A histidine stood out in this site, a bulky polar ring at the end of a target helix rich in alanine and leucine. The target was an OmpA-like domain-containing protein from Actinomycetota, possibly just one domain of it, and the binder was a helical miniprotein of 64 residues.

Target sequence: MVPEPEVEEDDEPEVPDLPAAQADLLLQARLSAAAAHSPIRFSSGGDRITEESVPTLDLIAGFLAMNPTVSVQIIGHTDSDGEAETNLELSTIRAEAVRTQLVARGAEPERLTTLGLGEADPISDNLTKEGKGRNRRIEFLVIPEGQTGLTRPSISLAEEIGGEPVEDDHVEADPVDDTPIPTTIPTG

Starting binder: RPSRRERRRSRRLRREFREMLKNPEFLKEEFRKSYSRGMRRARRMGDEELYRILLRYYRMYTEQ

Predicted complex (target, then binder):
């Protein structure tokens, strides 16, 4: 009946010769890589996390256990299908579901906060199934001691509902604009 | 419930991902992408406080 801890932290991973503050940055990189490499997925239109997502939850819980005092903000996102207000609510309850699963895996509840951003911050197009799938995601933001994570400005969120996706992972090409440039720029 | 093929694929992906996590250059690149996205998001949303926090963290990582 005695549960055996079988959490195999390997041989002690070589801690980089980074200042203690940079340990938080390494944690951020690991959380970001886990979320991007193996995204957490949900039932359609709901907050039920799929069985396919369990390995990602386990990895993230492990990273949190290695850094027991760090705080993390869990941020939910949707694609642009449906109503923006509904998507805000959906992304919020999905972030909360992830928090619940991490707490079930040993994370202290006070370390984890949640935020839903709905469809306001796409990373891909909202035209293809692949693009929408990339936009339906959970992100993690490490919160340094004494700091506050993302807050939702009401005006900015309203303007972002129709915004174009910001492409990541690709080399940003300087936009080469072939359109004619208006020659009049009246300013008082 | 996942099929046997899906379970084998999932185990292979987890193994490959764990090996990538031991690669400092991979981790450094994921950090840069996250902070570039976060900083752009913060500016677009008008959140100057978050922008300054992320920029400070980015500089701490890149300036030793």
């Amino acid at each position: 009946m005695v549960p055996e801890p079988e959490v195999e932290e390997d041989d002690e991973p070589e801690v980089p010769d980074l200042p203690a503050a940079q340990a938080d940055l390494l944690l951020q990189a690991r959380l970001s890589a886990a979320a991007a490499h193996s995204p957490i997925r949900f039932s359609s239109g709901g907050d039920r996390i799929t069985e396919e997502s369990v390995p990602t939850l386990d990895l993230i819980a492990g990273f949190l256990a290695m850094n027991p005092t760090v705080s993390v903000q869990i941020i939910g996102h949707t694609d642009s299908d449906g109503e923006a207000e509904t998507n805000l609510e959906l992304s919020t309850i999905r972030a909360e579901a992830v928090r619940t699963q991490l707490v079930a895996r040993g994370a202290e509840p006070e370390r984890l906060t949640t935020l839903g951003l709905g469809e306001a911050d796409p990373i891909s197009d909202n035209l293809t199934k692949e693009g929408k799938g990339r936009n339906r995601r959970i992100e993690f933001l490490v919160i340094p001691e004494g700091q506050t994570g993302l807050t939702r400005p009401s005006i900015s969120l309203a303007e972002e509902i129709g915004g174009e996706p910001v492409e990541d992972d690709h080399v940003e090409a300087d936009p080469v604009d072939d359109t004619p440039i208006p020659t009049t720029i009246p300013t008082g | 419930r996942p099929s046997r093929r899906e379970r084998r694929r999932s185990r292979r992906l987890r193994r490959e991902f764990r090996e990538m996590l031991k690669n400092p250059e991979f981790l450094k690149e994921e950090f840069r992408k996250s902070y570039s996205r976060g900083m752009r998001r913060a500016r677009r949303m008008g959140d100057e406080e978050l922008y300054r926090i992320l920029l400070r963290y980015y500089r701490m990582y890149t300036e030793q």

Nothing was tested at the bench: every structure and every effect on binding came from a model's predictions.

That histidine was His37. At the start, the binder's first helix and the beginning of its second covered it and the nearby target residues Ala29, Ala33 and Leu59. Farther along, the second helix presented arginines to the target's Asp121 and Glu139, while the third lay against Leu25 and Pro144. Each round made one or two substitutions in the reference, meaning the best design so far.

## Round 1: K33F

The binder's Lys33, in the second helix, had no steady contact with the target. When it came to K33F, predicted binding got worse. The variant could not be placed confidently, so no contacts explained the result. Trading a soluble charge for an aromatic ring may have disturbed the binder itself.

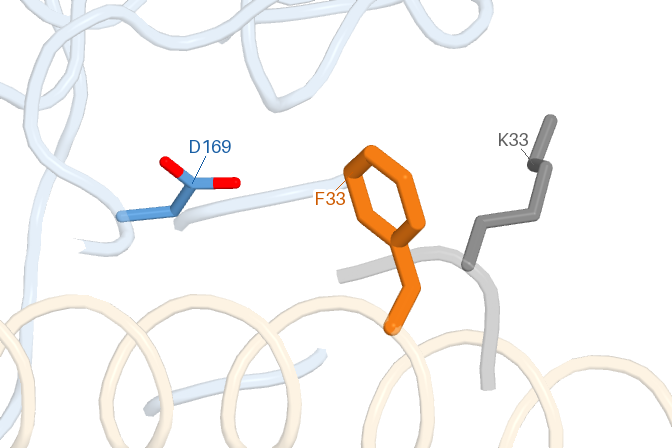
K33F near the target's Asp169, with the old side chain in gray, the new one in orange and target residues in blue. Dashes in these pictures mark polar contacts in a single prediction; the text counts only contacts that most of the models share.

## Round 2: M20F and F31R

Met20, in the binder's first helix, lay against the target's His37, and Phe31, in the second, against Leu25. With M20F and F31R set against the reference, the predicted advantage went to the reference. No reliable pose emerged. Arginine seemed a poor partner for a leucine, but the rigid ring at position 20 could also have been responsible.

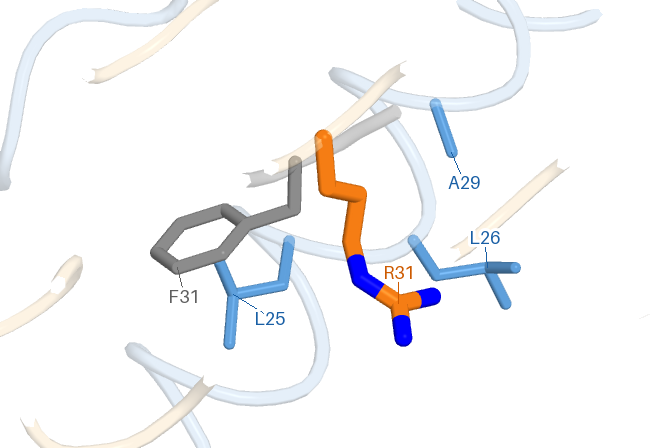
F31R with the target's Leu25, Leu26 and Ala29.

## Round 3: G38A

Gly38 sat in the binder's second helix without a lasting target contact. When G38A was applied, binding was expected to strengthen greatly, and the variant became the reference. The new methyl group only grazed the target's Leu141. The pose shifted, bringing the binder's Leu21 onto Leu59 and parting its Arg37 from Asp168. So light a touch hardly accounted for the gain; alanine favors a helix far more than glycine does, and probably steadied this stretch.

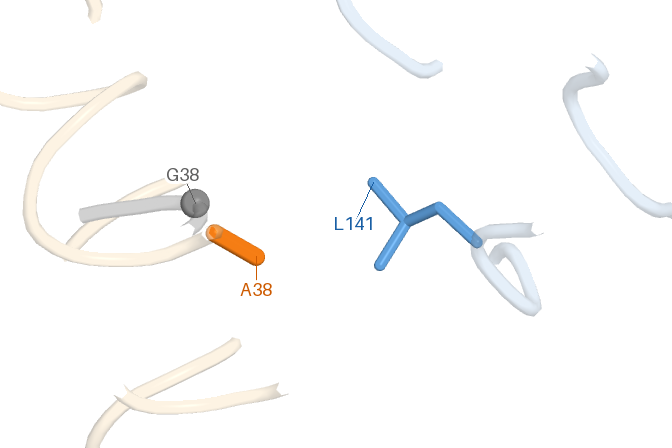
G38A beside the target's Leu141.

## Round 4: M45E and Y57R

The binder's Met45, late in the second helix, rested on the target's Leu150 and Leu157. Tyr57, in the third, touched Pro16, Leu25 and Pro144. In the M45E and Y57R variant, the modelled interaction was greatly strengthened, and both substitutions were carried forward.

Glu45 lay against Pro153 and hydrogen-bonded to Ser154, including its backbone. Arg57 formed a salt bridge with Asp24 while keeping Leu25 and Pro144, as suits a long aliphatic stem with a charged tip. As the pose adjusted, the binder's Leu50 reached Pro144 and Gln147, Arg41 moved away from both Arg137 and Glu139, and Arg44 lost its salt bridge to Asp121. Both new side chains had found polar partners, but their contributions could not be separated.

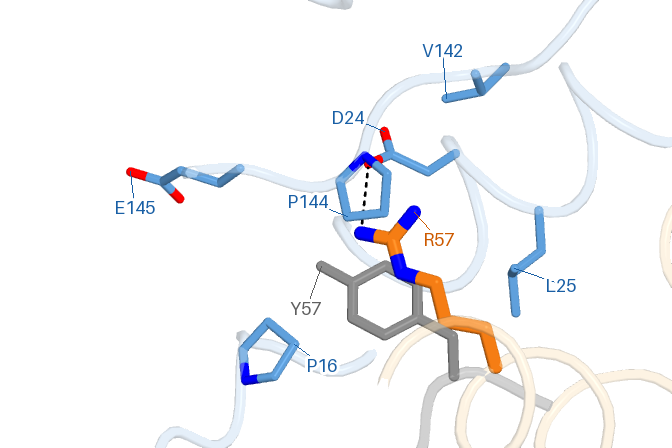
Y57R among the target's Asp24, Leu25 and Pro144.

## Round 5: S36R

Ser36, in the binder's second helix, made no consistent target contact. With S36R, predicted affinity stayed about level with the reference, which was retained. The arginine lay along the target's Asp169, His170 and Val171 and hydrogen-bonded to the Asp169 backbone. This acidic tail was probably flexible, so touching it may have been worth little.

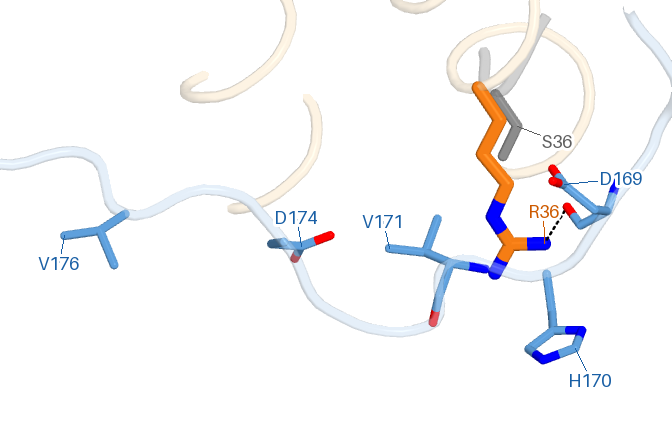
S36R with the target's Asp169, His170 and Val171.

## Round 6: E30Q and R37Y

Both positions lay in the binder's second helix. Glu30 touched the target's Ser32 and Ala33 and hydrogen-bonded to His37. Arg37 lay on Ile123 and paired with Glu139, despite the like charge of Arg137 nearby. For E30Q with R37Y, computed binding got much worse.

Gln30 kept only Ala33. Tyr37 moved to His77, Leu150 and Asp121, hydrogen-bonding to the last. In the shifted pose, the binder's Leu27 left Arg30, and Glu45 lost Pro153 and the Ser154 backbone. The new contacts apparently could not replace those lost, though either substitution might have done the damage.

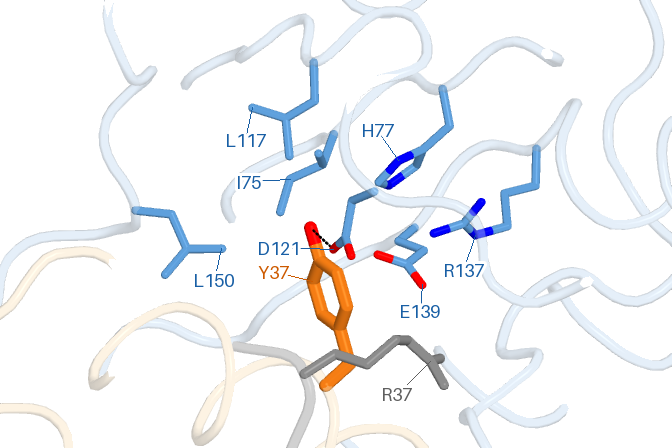
R37Y amid the target's His77, Asp121, Glu139 and Leu150.

## Round 7: S34T and S36R

In the binder's second helix, Ser34 hydrogen-bonded to the target's Ser32, while Ser36 had no regular partner. S34T with S36R, compared with the reference, was roughly a tie in predicted binding, and neither was kept. Threonine preserved the hydroxyl and its bond to Ser32. Arg36 now touched Val171 and Glu172, a change of partners consistent with a mobile tail.

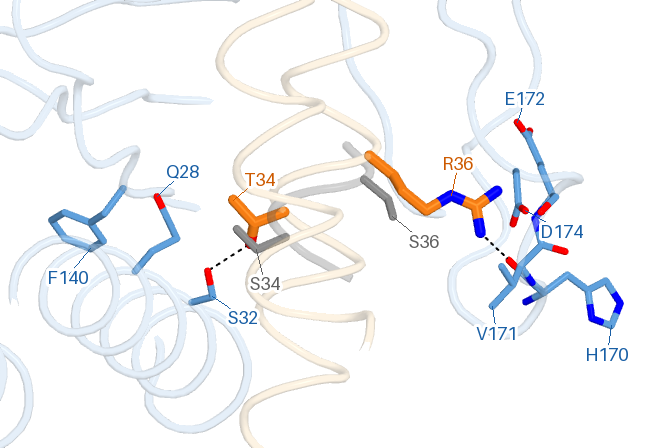
S34T and S36R with the target's Ser32, Val171 and Glu172.

## Round 8: F26Y and R43K

The binder's Phe26, early in the second helix, covered the target's Ala33 and His37; Arg43, much farther along, had no stable contact. With F26Y and R43K applied, binding was predicted to weaken. Tyr26 hydrogen-bonded to the Ala33 backbone but left His37, and Lys43 remained unengaged. The pose moved, with the binder's Leu21 replacing Phe17 on Ala33 and Glu30 reaching Ala36. The added hydroxyl was the likelier cause, though it was not tested alone.

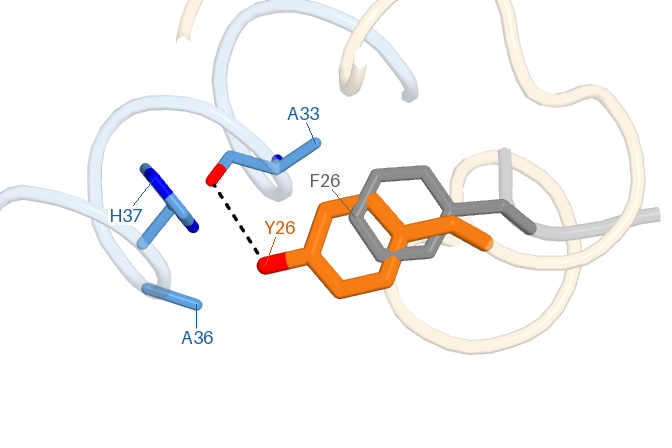
F26Y beside the target's Ala33, Ala36 and His37.

## Round 9: S36R and E49S

The binder's Ser36 was free of steady contacts, and Glu49, in the third helix, hydrogen-bonded to the target's Gln147. In the S36R and E49S variant, the computed interaction was essentially preserved, and the reference stood. Ser49 kept the bond to Gln147, suggesting that it needed no charge, and the binder's Leu50 gained Leu150. Arg36 bonded to the Glu172 backbone and formed a salt bridge with Asp174, again without evident benefit.

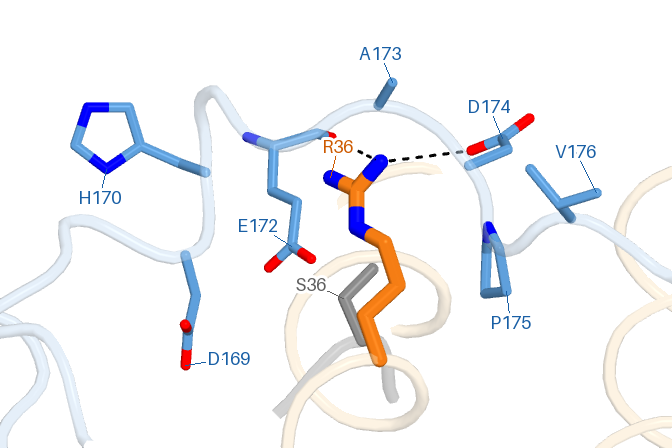
S36R with the target's Glu172 and Asp174.

## Round 10: E30A

The binder's Glu30 lay across the target's Ser32 and Ala33 and hydrogen-bonded to His37. With E30A, predicted affinity fell below that of the reference. Alanine still touched Ser32 and Ala33 but could not reach the histidine, and a shift in pose took the binder's Phe17 off Ser38. Since Gln30 had also lost His37, glutamate's length and carboxylate both seemed useful here.

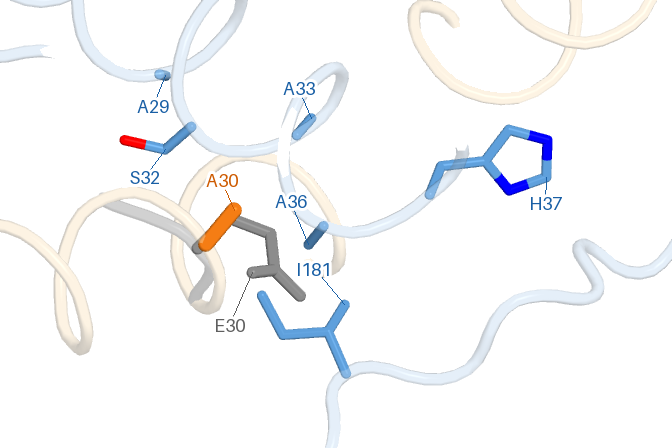
E30A with the target's Ser32, Ala33 and His37.

## Round 11: F26Y and S34T

The binder's Phe26 rested on the target's Ala33 and His37, and Ser34 bonded to Ser32. When it came to F26Y with S34T, modelled binding got far worse. The binder adopted a different pose, with Tyr26 disengaged and Thr34 against Gly62, Phe63 and Met66. Threonine had been tolerated in round 7, whereas both tyrosine variants had suffered. That pointed toward Tyr26, although the combination may have mattered.

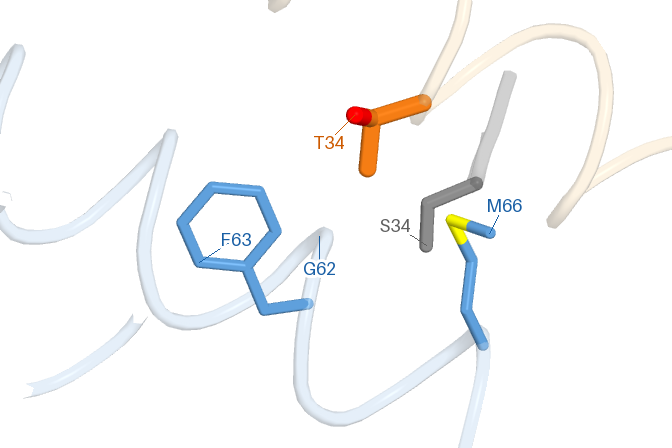
S34T near the target's Gly62, Phe63 and Met66, with the old binder laid onto the new pose.

## Round 12: R59Q

Arg59, in the binder's third helix, had no persistent target contact. Between R59Q and the reference, predicted binding was about even, so the reference stayed. Glutamine found no partner either. A shift in pose restored the salt bridge from the binder's Arg44 to Asp121, apparently to little effect.

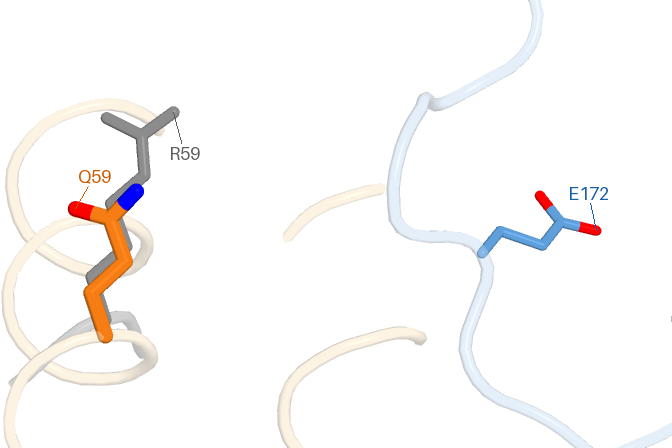
R59Q with the target's Glu172.

## Round 13: R37A

The binder's Arg37 leaned on the target's Ile123 and formed a salt bridge with Glu139, close to Arg137. When R37A was applied, binding was expected to weaken sharply. The model no longer settled on a pose. Alanine removed both the stem and the charge, which suggested that together they outweighed any repulsion from Arg137.

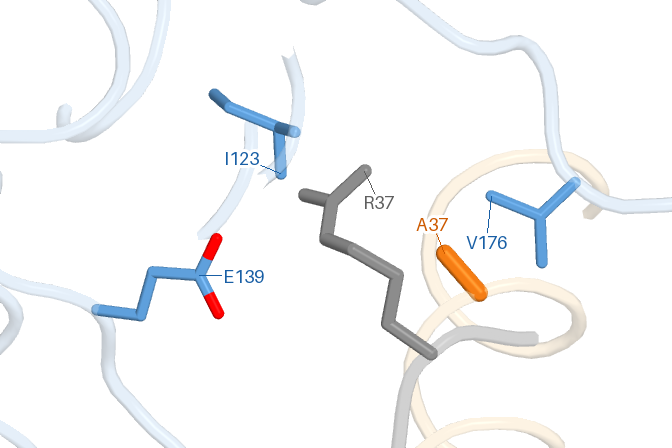
R37A near the target's Ile123 and Glu139, with the variant laid onto the earlier design's pose.

## Round 14: R37Y

The same arginine, with its contacts to the target's Ile123 and Glu139, was now replaced by tyrosine alone. In the R37Y variant, the predicted interaction was greatly weakened. Again there was no trustworthy pose. Bulk and a hydroxyl apparently could not stand in for a flexible, positive side chain, and this substitution could by itself have explained round 6.

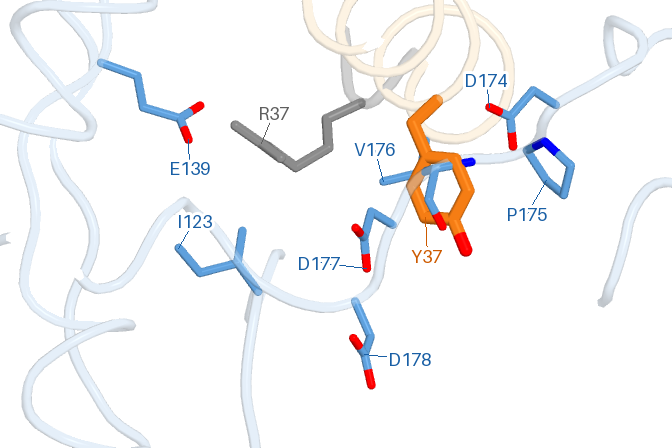
R37Y near the target's Ile123 and Glu139, with the variant laid onto the earlier design's pose.

## Round 15: R56S

Arg56, in the binder's third helix, did not steadily engage the target. With R56S, computed affinity was more or less retained, and the reference was unchanged. Serine was equally unengaged, although the pose shifted and the binder's Leu54 met Pro144. The charge at position 56 seemed dispensable.

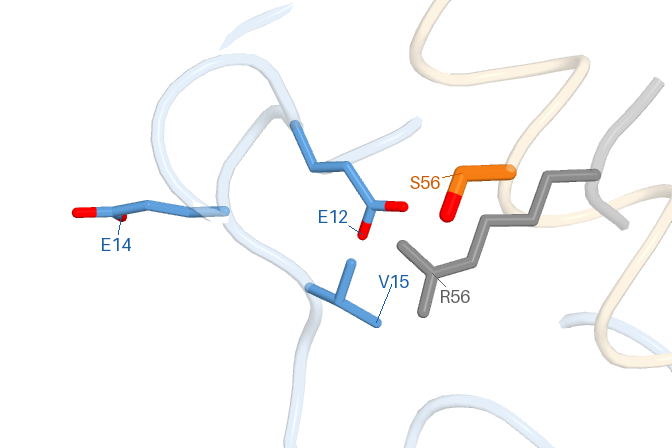
R56S with the target's Glu12, Glu14 and Val15.

## Round 16: A38G and Y58W

The binder's Ala38 sat against the target's Leu141, while Tyr58, in the third helix, had no steady contact. For A38G with Y58W, predicted binding got much worse. The complex could not be modelled with confidence. Restoring glycine plausibly undid the gain of round 3, though a cost from tryptophan could not be excluded.

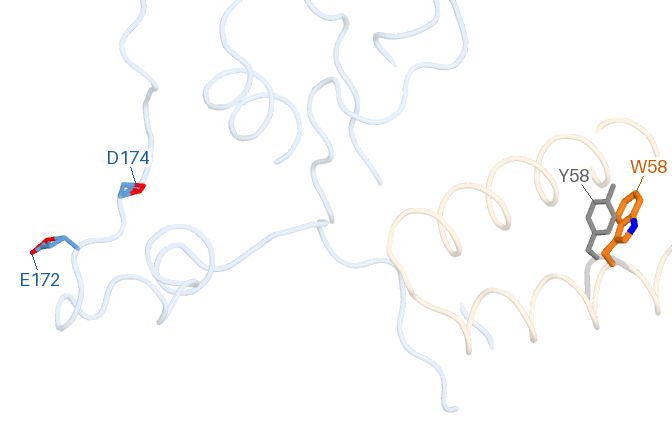
Y58W with the target's Glu172 and Asp174.

## What the target wanted

The best design was that of round 4, carrying G38A, M45E and Y57R. It had a confidently modelled interface and was predicted to bind far better than the start.

Final binder: RPSRRERRRSRRLRREFREMLKNPEFLKEEFRKSYSRAMRRARREGDEELYRILLRRYRMYTEQ

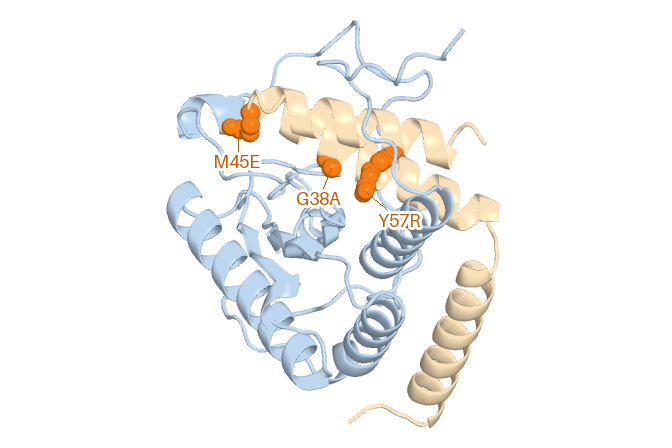
The final complex, with the target in pale blue, the binder in pale orange and the side chains that differ from the start as orange spheres.

The predictions favored a second helix with arginine at 37, reaching the target's Ile123 and Glu139, alanine at 38 against Leu141, and glutamate at 30 bonded to His37. These positions had the clearest support, from single substitutions. Glutamate at 45, facing Ser154, and arginine at 57, facing Asp24, were favored as a pair.

Around them, the modelled interface used the binder's Phe17, Leu21, Phe26, Leu27, Phe31, Met60 and Tyr61 to cover the target's helices, and Leu50 and Ile53 to cover Pro144. A small hydroxyl side chain at 34 met Ser32, and Arg41 paired with Asp121. Many of these were never varied.

The predictions argued against glycine at 38, alanine or tyrosine at 37, alanine at 30 and phenylalanine at 33. Less certainly, they disfavored tyrosine at 26 and the pairing of M20F with F31R. Positions 36, 49, 56 and 59 tolerated the changes tried, and reaching for the target's acidic tail brought no predicted gain.